Engineer: The target is a DUF1659 domain-containing protein from Synergistales.

Target sequence: MASYIPVQSRLNIRVQVGTDAEGKPVLANLNIRDIDPAATAEAIASVTQAIGSLLAYPVVDTYKIDTDELDTAA

Starting antibody Fv, numbered sequentially along each chain: VH: EVQLQQSGPELVKPGASVKMSCKASGYTSLFGSMHWVKQKPGQGLEWIGYIIPLVGYTKYNEKFKGKATLTSDKSSSTAYMELSSLTSEDSAVYYCARSARDDYWGQGTLVTVSA VL: DIVMTQSPATLSVTPGDRVSLSCRASQSIDVYLHWYRQKSHESPRLLIKYAKRLESGIPSRFSGSGSGSDFTLSINSVEPEDVGVYYCQNRYRAPYTFGSGTKLEIK

Co-folded model of the target and the binder:
Amino acid sequence: MASYIPVQSRLNIRVQVGTDAEGKPVLANLNIRDIDPAATAEAIASVTQAIGSLLAYPVVDTYKIDTDELDTAA
Amino acid sequence: EVQLQQSGPELVKPGASVKMSCKASGYTSLFGSMHWVKQKPGQGLEWIGYIIPLVGYTKYNEKFKGKATLTSDKSSSTAYMELSSLTSEDSAVYYCARSARDDYWGQGTLVTVSA
Amino acid sequence: DIVMTQSPATLSVTPGDRVSLSCRASQSIDVYLHWYRQKSHESPRLLIKYAKRLESGIPSRFSGSGSGSDFTLSINSVEPEDVGVYYCQNRYRAPYTFGSGTKLEIK
Repeated sequence: MASYIPVQSRLNIRVQVGTDAEGKPVLANLNIRDIDPAATAEAIASVTQAIGSLLAYPVVDTYKIDTDELDTAA
Repeated sequence: EVQLQQSGPELVKPGASVKMSCKASGYTSLFGSMHWVKQKPGQGLEWIGYIIPLVGYTKYNEKFKGKATLTSDKSSSTAYMELSSLTSEDSAVYYCARSARDDYWGQGTLVTVSA
Repeated sequence: DIVMTQSPATLSVTPGDRVSLSCRASQSIDVYLHWYRQKSHESPRLLIKYAKRLESGIPSRFSGSGSGSDFTLSINSVEPEDVGVYYCQNRYRAPYTFGSGTKLEIK
């Protein structure tokens, strides 16, 4: 049976840093590398909230980005 | 290189509490988890729980709720574990282990509960 | 809780032997299984993470296989320094339980 073997995981947290002339949000991307591939959504939410508080910018959304190796030898 | 430095051995009386520390040095992930593991003399490993020191998020093994309390100092990224209402069953070596990109273990803190 | 069952409890071997240590999870943990070795009077040391990925600095004679609920740690030619207790650990979900260990001895 094939499986995905974790290689690396990271967070991409987007924060609103301003507003353009048309009223559209201006976003910045924050990348936090080397997070636990098995991290729970609750742990990720806690980290996201802490980052938003440190930067004093509202968090718009957060993505967990996983890189896996496909292992077909199972 | 990352090193985990644990506080020194503790000799304590039944019914007391003990608080031990684990400090990472060197480069590590800011949001890595610090795990705590119990090992009684000559026995296997028991997972206690983890904390993410920078934010204070915790997850416990239900078996250790009420016995162990995990905290952190966000400014120093130091993790702490307090054991309460000590009995002889709490006599063990307690390890901290950082689990993120790499896996690192402290040297252990020996707790001896003696009347 | 996910129960991790290791066998055998003790394995006595001669240097150069190929050995396999078994770890079975009470339910599927996908590949979220780590292997550790603990030498006498030392902290545990991670050998293999996610069932198959050899940790940096670990000799290539160590290998891991399996997924789901059945896992194997193999040493293709045991050396005297491999003496110790080997633990598997569930890393799929908390509590991150360990197996009871396999003690590897030299005859």

Analyst: Every structure and outcome here is a computed prediction, untested by experiment.

Engineer: The first variant pairs heavy F31I with light V31Q. F31 packs against target I32, V47 and I51, and V31 against target I5. Tighter or looser?

Analyst: Looser, by prediction, with no reliable pose. Shrinking one hydrophobic contact and making another polar could each cost something, but their effects can't be separated.

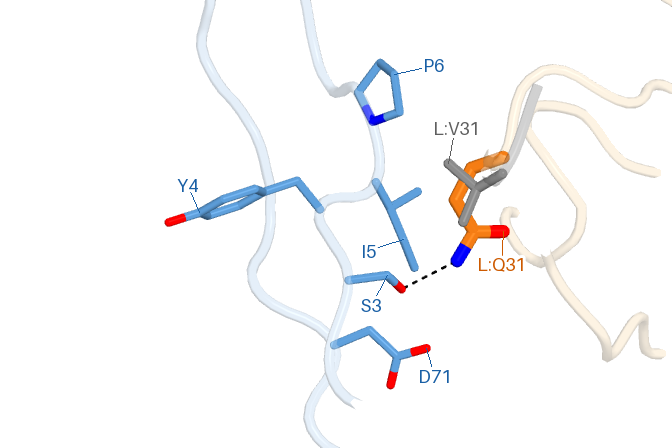
Light V31Q near target I5 and P6, with the old side chain gray, the new one orange and target residues blue. Dashes in these pictures mark polar contacts in a single prediction; a bond that most other predictions lack is treated as absent in the text.

Engineer: What happens with heavy V55S and S99I? V55 rests on target A50, while S99 has no steady contact.

Analyst: Predicted binding increases, making this the baseline. S55 hydrogen-bonds to target S46, and heavy I52 and L54 gain packing on the target's helix. A small polar residue may seat the loop better, though I99 could help indirectly without touching the target.

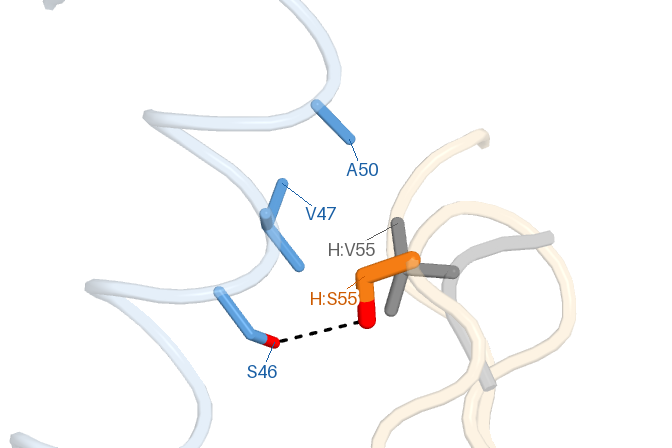
Heavy V55S beside target S46, V47 and A50.

Engineer: Do heavy L54I and light R53S enhance binding? L54 packs on target A50 and I51. R53 covers target I5 and V7, hydrogen-bonds to the backbone and salt-bridges E69.

Analyst: No, predicted binding is about the same, so the baseline stays. I54 finds target V47 and L54, while S53 only grazes I5. Either the arginine is dispensable here or the new packing offsets its loss.

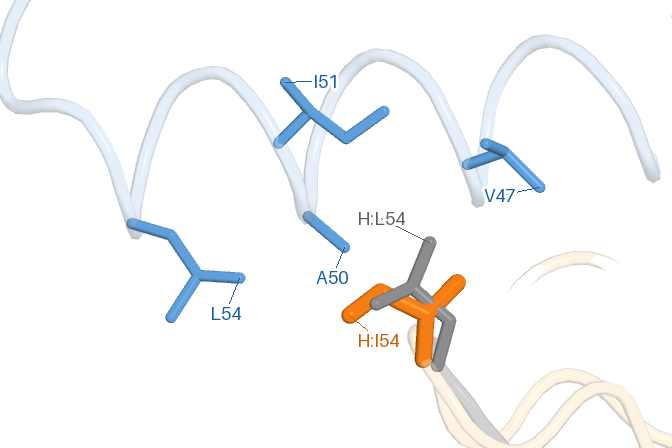
Heavy L54I among target V47, A50, I51 and L54.

Engineer: Do heavy S55T and light V31N weaken or strengthen binding? The serine bonds to target S46, and the valine touches target I5.

Analyst: They weaken it sharply in the prediction, leaving no dependable pose. Threonine keeps the hydroxyl but adds a branch that may crowd the helix, and asparagine is a poor partner for I5.

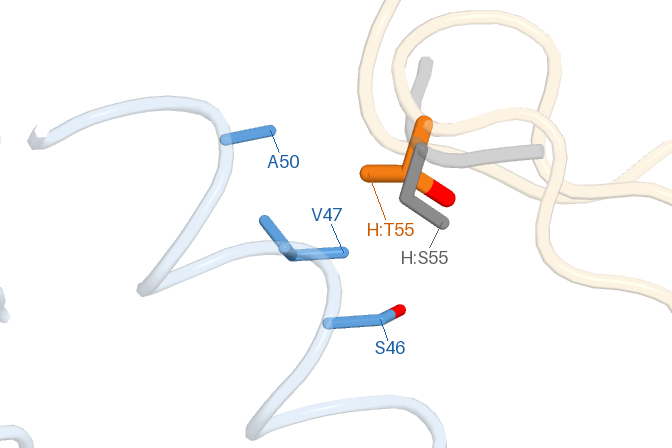
Heavy S55T beside target S46, V47 and A50.

Engineer: Does combining heavy Y50K, heavy S55R and light R53Q hurt? Y50 brushes target A43, S55 bonds to S46, and R53 pairs with E69.

Analyst: Yes, predicted binding suffers badly, and no convincing pose emerges. Two long cations may fit poorly against a largely hydrophobic helix face, and glutamine can't form the salt bridge.

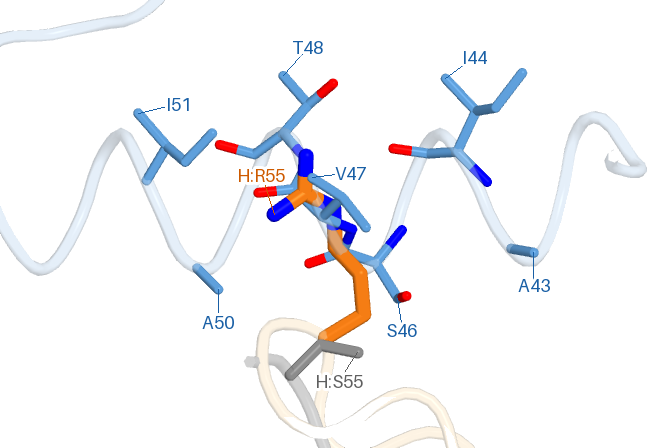
Heavy S55R near target S46, V47 and A50, with the variant overlaid on the baseline's pose.

Engineer: How does binding shift with heavy Y57N and light V31I? Y57 lies across target E42, A43 and S46, and V31 meets I5.

Analyst: Steeply downward in the model, with the pose uncertain. Losing the broad aromatic ring seems the more drastic change, but every variant altering light V31 has lost its pose, so I can't excuse the isoleucine.

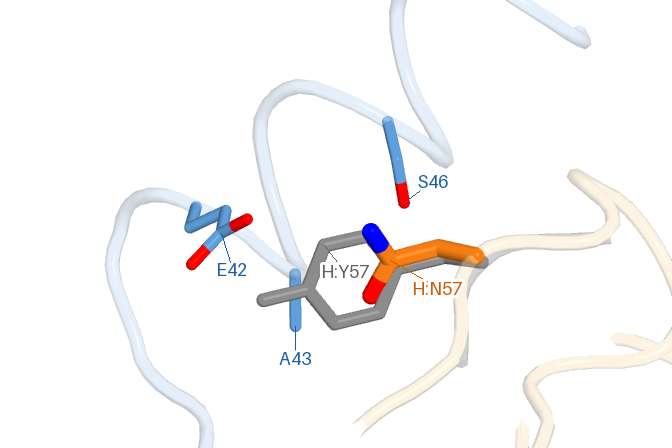
Heavy Y57N beside target E42, A43 and S46.

Engineer: Tighter or looser with heavy Y50R, light Y50M and light R53Y? Heavy Y50 skims target A43, light Y50 packs on P6 and P37, and R53 reaches I5, V7 and E69.

Analyst: Much looser, as modelled, without a trustworthy pose. Aromatic rings pack well against prolines, which methionine may not reproduce, though the other swaps could matter as much.

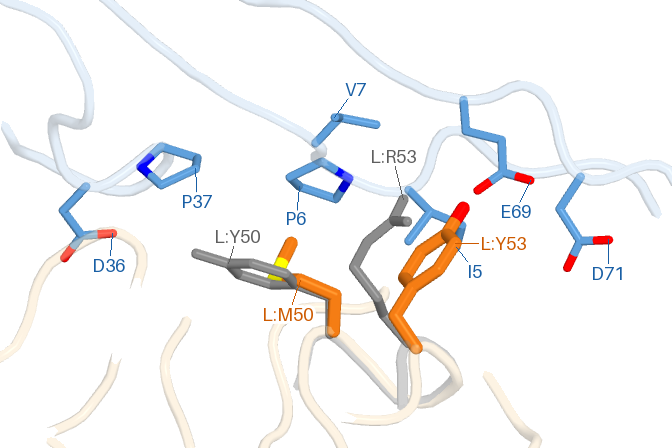
Light R53Y and Y50M near target I5, P6, P37 and E69, with the variant overlaid on the baseline's pose.

Engineer: What if light R53Y comes with light Y50L and heavy I52N instead? Besides those light-chain contacts, this changes I52's packing on target A43 and V47.

Analyst: Predicted binding drops heavily, again with no settled pose. The ring over the prolines goes and a polar amide replaces a hydrophobic contact, so both chains may lose their grip.

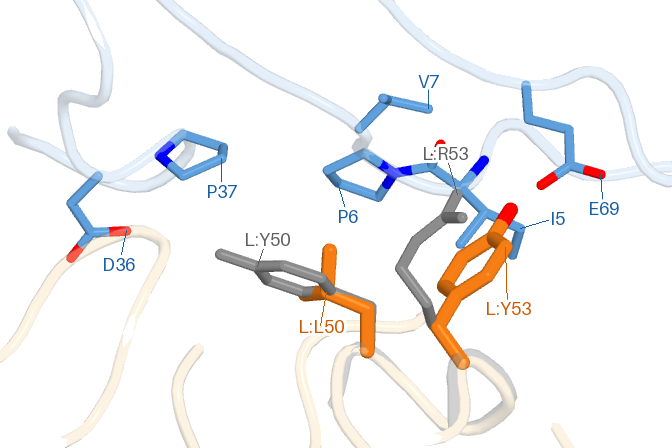
Light R53Y and Y50L near target I5, P6, P37 and E69, with the variant overlaid on the baseline's pose.

Engineer: Do heavy G32N and R101L enhance binding? G32 has no stable contact, and R101 packs against target D34.

Analyst: Yes, by prediction, and this becomes the baseline. L101 still touches D34, N32 lightly meets target D34 through D36, and heavy A100 gains D36. Arginine made no salt bridge there, so a shorter residue may let the loop nestle closer, though N32 may contribute too.

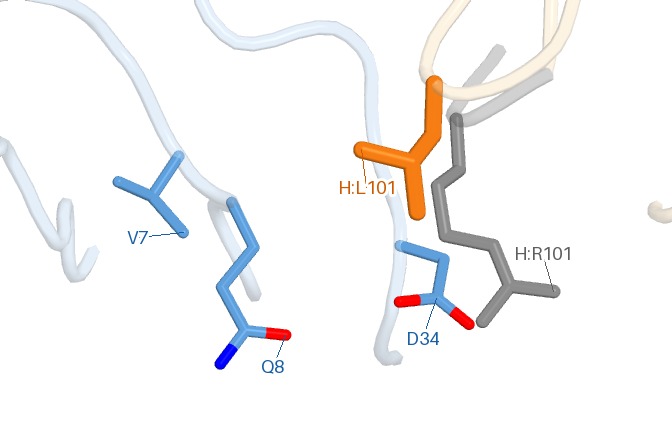
Heavy R101L near target V7, Q8 and D34.

Engineer: Do heavy L54M, heavy Y57H and light R53E weaken or strengthen it? The old residues touch target A50 and I51, E42, A43 and S46, and I5, V7 and E69, respectively.

Analyst: They weaken predicted binding. H57 keeps the tyrosine's partners, and M54 trades I51 for target L54. E53 puts a negative charge beside E69, making repulsion a plausible cause.

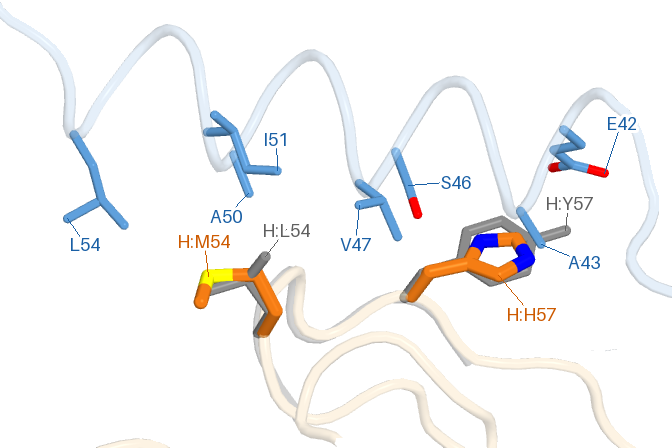
Heavy Y57H and L54M along target E42, A43, S46, A50, I51 and L54.

Engineer: Does heavy L101I with light Y32N and R53I hurt? L101 touches target D34, Y32 packs on P6 and A38, and R53 pairs with E69.

Analyst: Yes, modelled binding suffers. I101 keeps D34, but N32 loses steady contact, I53 retains only I5, and heavy L54 leaves A50. The thinner light-chain packing probably contributes.

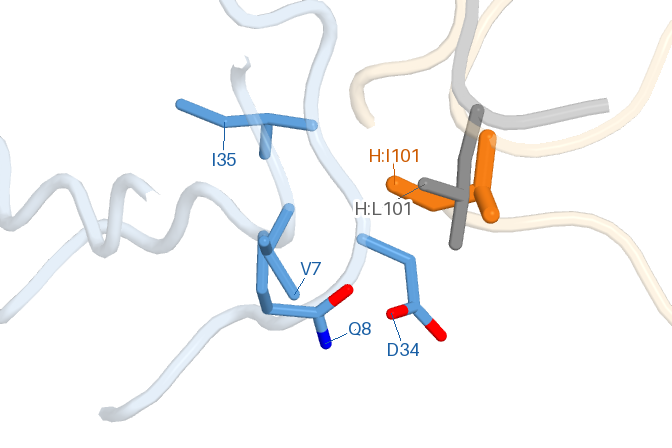
Heavy L101I near target V7, Q8, D34 and I35.

Engineer: How does binding shift with heavy S55L and light R91P? S55 hydrogen-bonds to target S46, and R91 salt-bridges D36.

Analyst: Far downward, the prediction says. Both bonds vanish. L55 reaches A50 and I51, but heavy I52 and L54 lose helix contacts, suggesting the added bulk displaces the loop. New light-chain contacts with P37 and A38 evidently don't compensate.

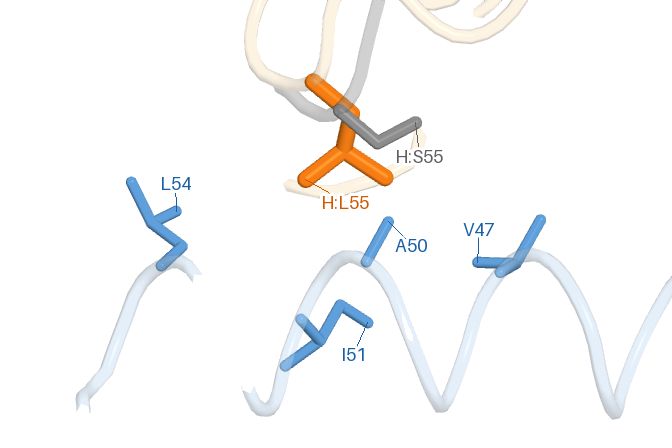
Heavy S55L near target V47, A50, I51 and L54, with the baseline overlaid on the variant's pose.

Engineer: Tighter or looser with heavy L54R and light R53S? The leucine covers target A50 and I51, and the arginine I5, V7 and E69.

Analyst: Far looser, as computed. Both new residues make only glancing contact. R53S was tolerated alongside L54I on an earlier baseline, which points toward the charge on the hydrophobic helix as the main cost.

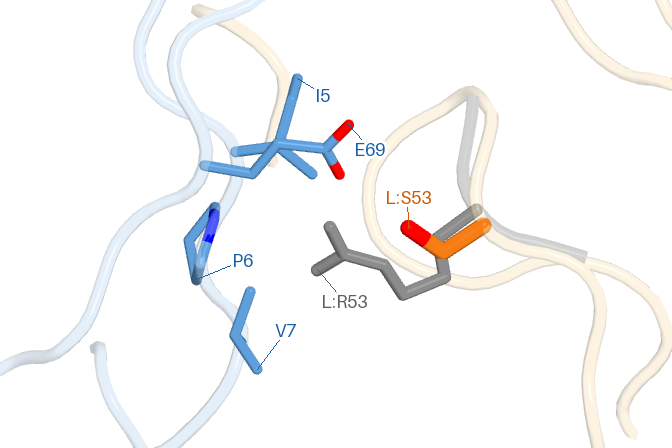
Light R53S near target I5, P6, V7 and E69.

Engineer: What happens with heavy F31L and light R53E? F31 sits against target I32, V47 and I51, and R53 salt-bridges E69.

Analyst: Predicted binding decreases. L31 keeps I32 and V47 but misses I51, while E53 again faces a like charge. Both variants carrying that glutamate fall behind, though neither isolates it.

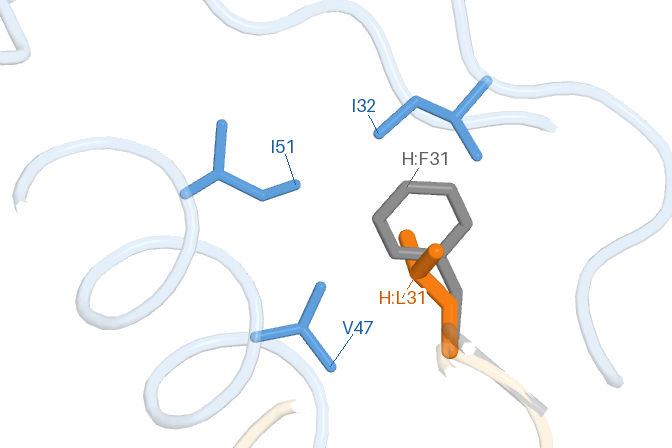
Heavy F31L beside target I32, V47 and I51.

Engineer: Do heavy F31I, heavy L101T and light E55A enhance binding? F31 has those same hydrophobic partners, L101 touches target D34, and E55 has no steady contact.

Analyst: Yes, predicted binding improves, and all three carry forward. I31 packs on I32, I35 and V47. T101 hydrogen-bonds to D34, and heavy R98 gains a salt bridge to it. Polar partners for that aspartate plausibly help, while contacts explain nothing about A55. F31I also appeared in the first variant, so its effect may depend on its company.

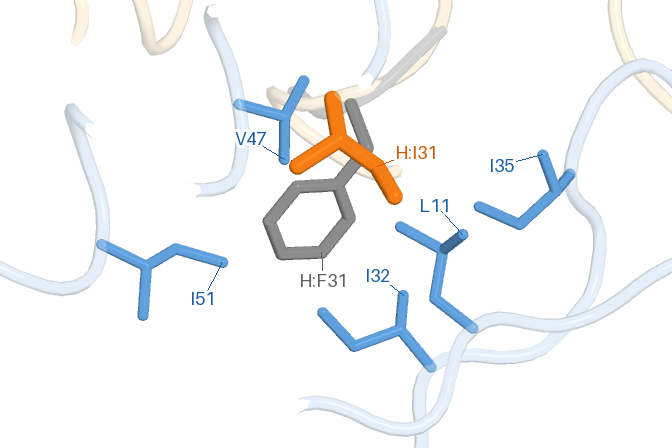
Heavy F31I among target L11, I32, I35, V47 and I51.

Engineer: Which design is best overall?

Analyst: That last one, predicted to bind far better than the start, with a confidently modelled interface. It carries heavy F31I, G32N, V55S, S99I and R101T, plus light E55A.

Final sequences: VH: EVQLQQSGPELVKPGASVKMSCKASGYTSLINSMHWVKQKPGQGLEWIGYIIPLSGYTKYNEKFKGKATLTSDKSSSTAYMELSSLTSEDSAVYYCARIATDDYWGQGTLVTVSA VL: DIVMTQSPATLSVTPGDRVSLSCRASQSIDVYLHWYRQKSHESPRLLIKYAKRLASGIPSRFSGSGSGSDFTLSINSVEPEDVGVYYCQNRYRAPYTFGSGTKLEIK

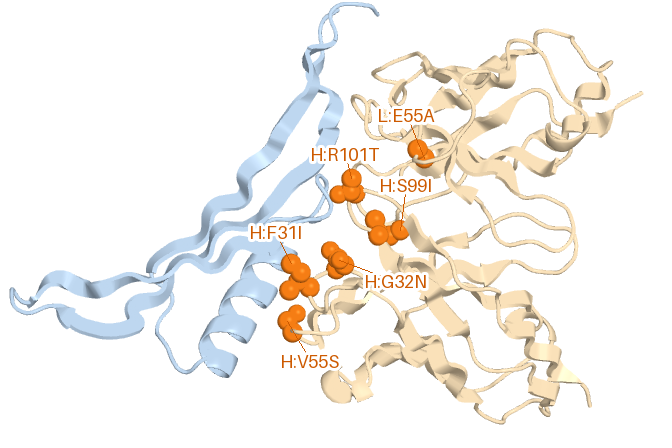
The final complex, with the target pale blue, the binder pale orange and side chains changed from the start as orange spheres.

Engineer: What does this target want from a binder?

Analyst: The predictions favor hydrophobic residues at heavy 31, 52 and 54 against target I32, I35 and the helix face from A43 to I51. Beside them, they favor a small serine at heavy 55 for S46 and an aromatic at heavy 57. Target D34 suits polar partners, here heavy N32, R98 and T101.

On the light chain, they favor V31 on target I5, tyrosines at 32 and 50 around P6, P37 and A38, and positive charges at 52, 53 and 91 facing D71, E69 and D36, though 53 can tolerate serine.

They disfavor bulk at heavy 55, positive charges against the helix, an acid near E69 and loss of the light-chain rings. Since swaps always came in groups, each preference remains an inference.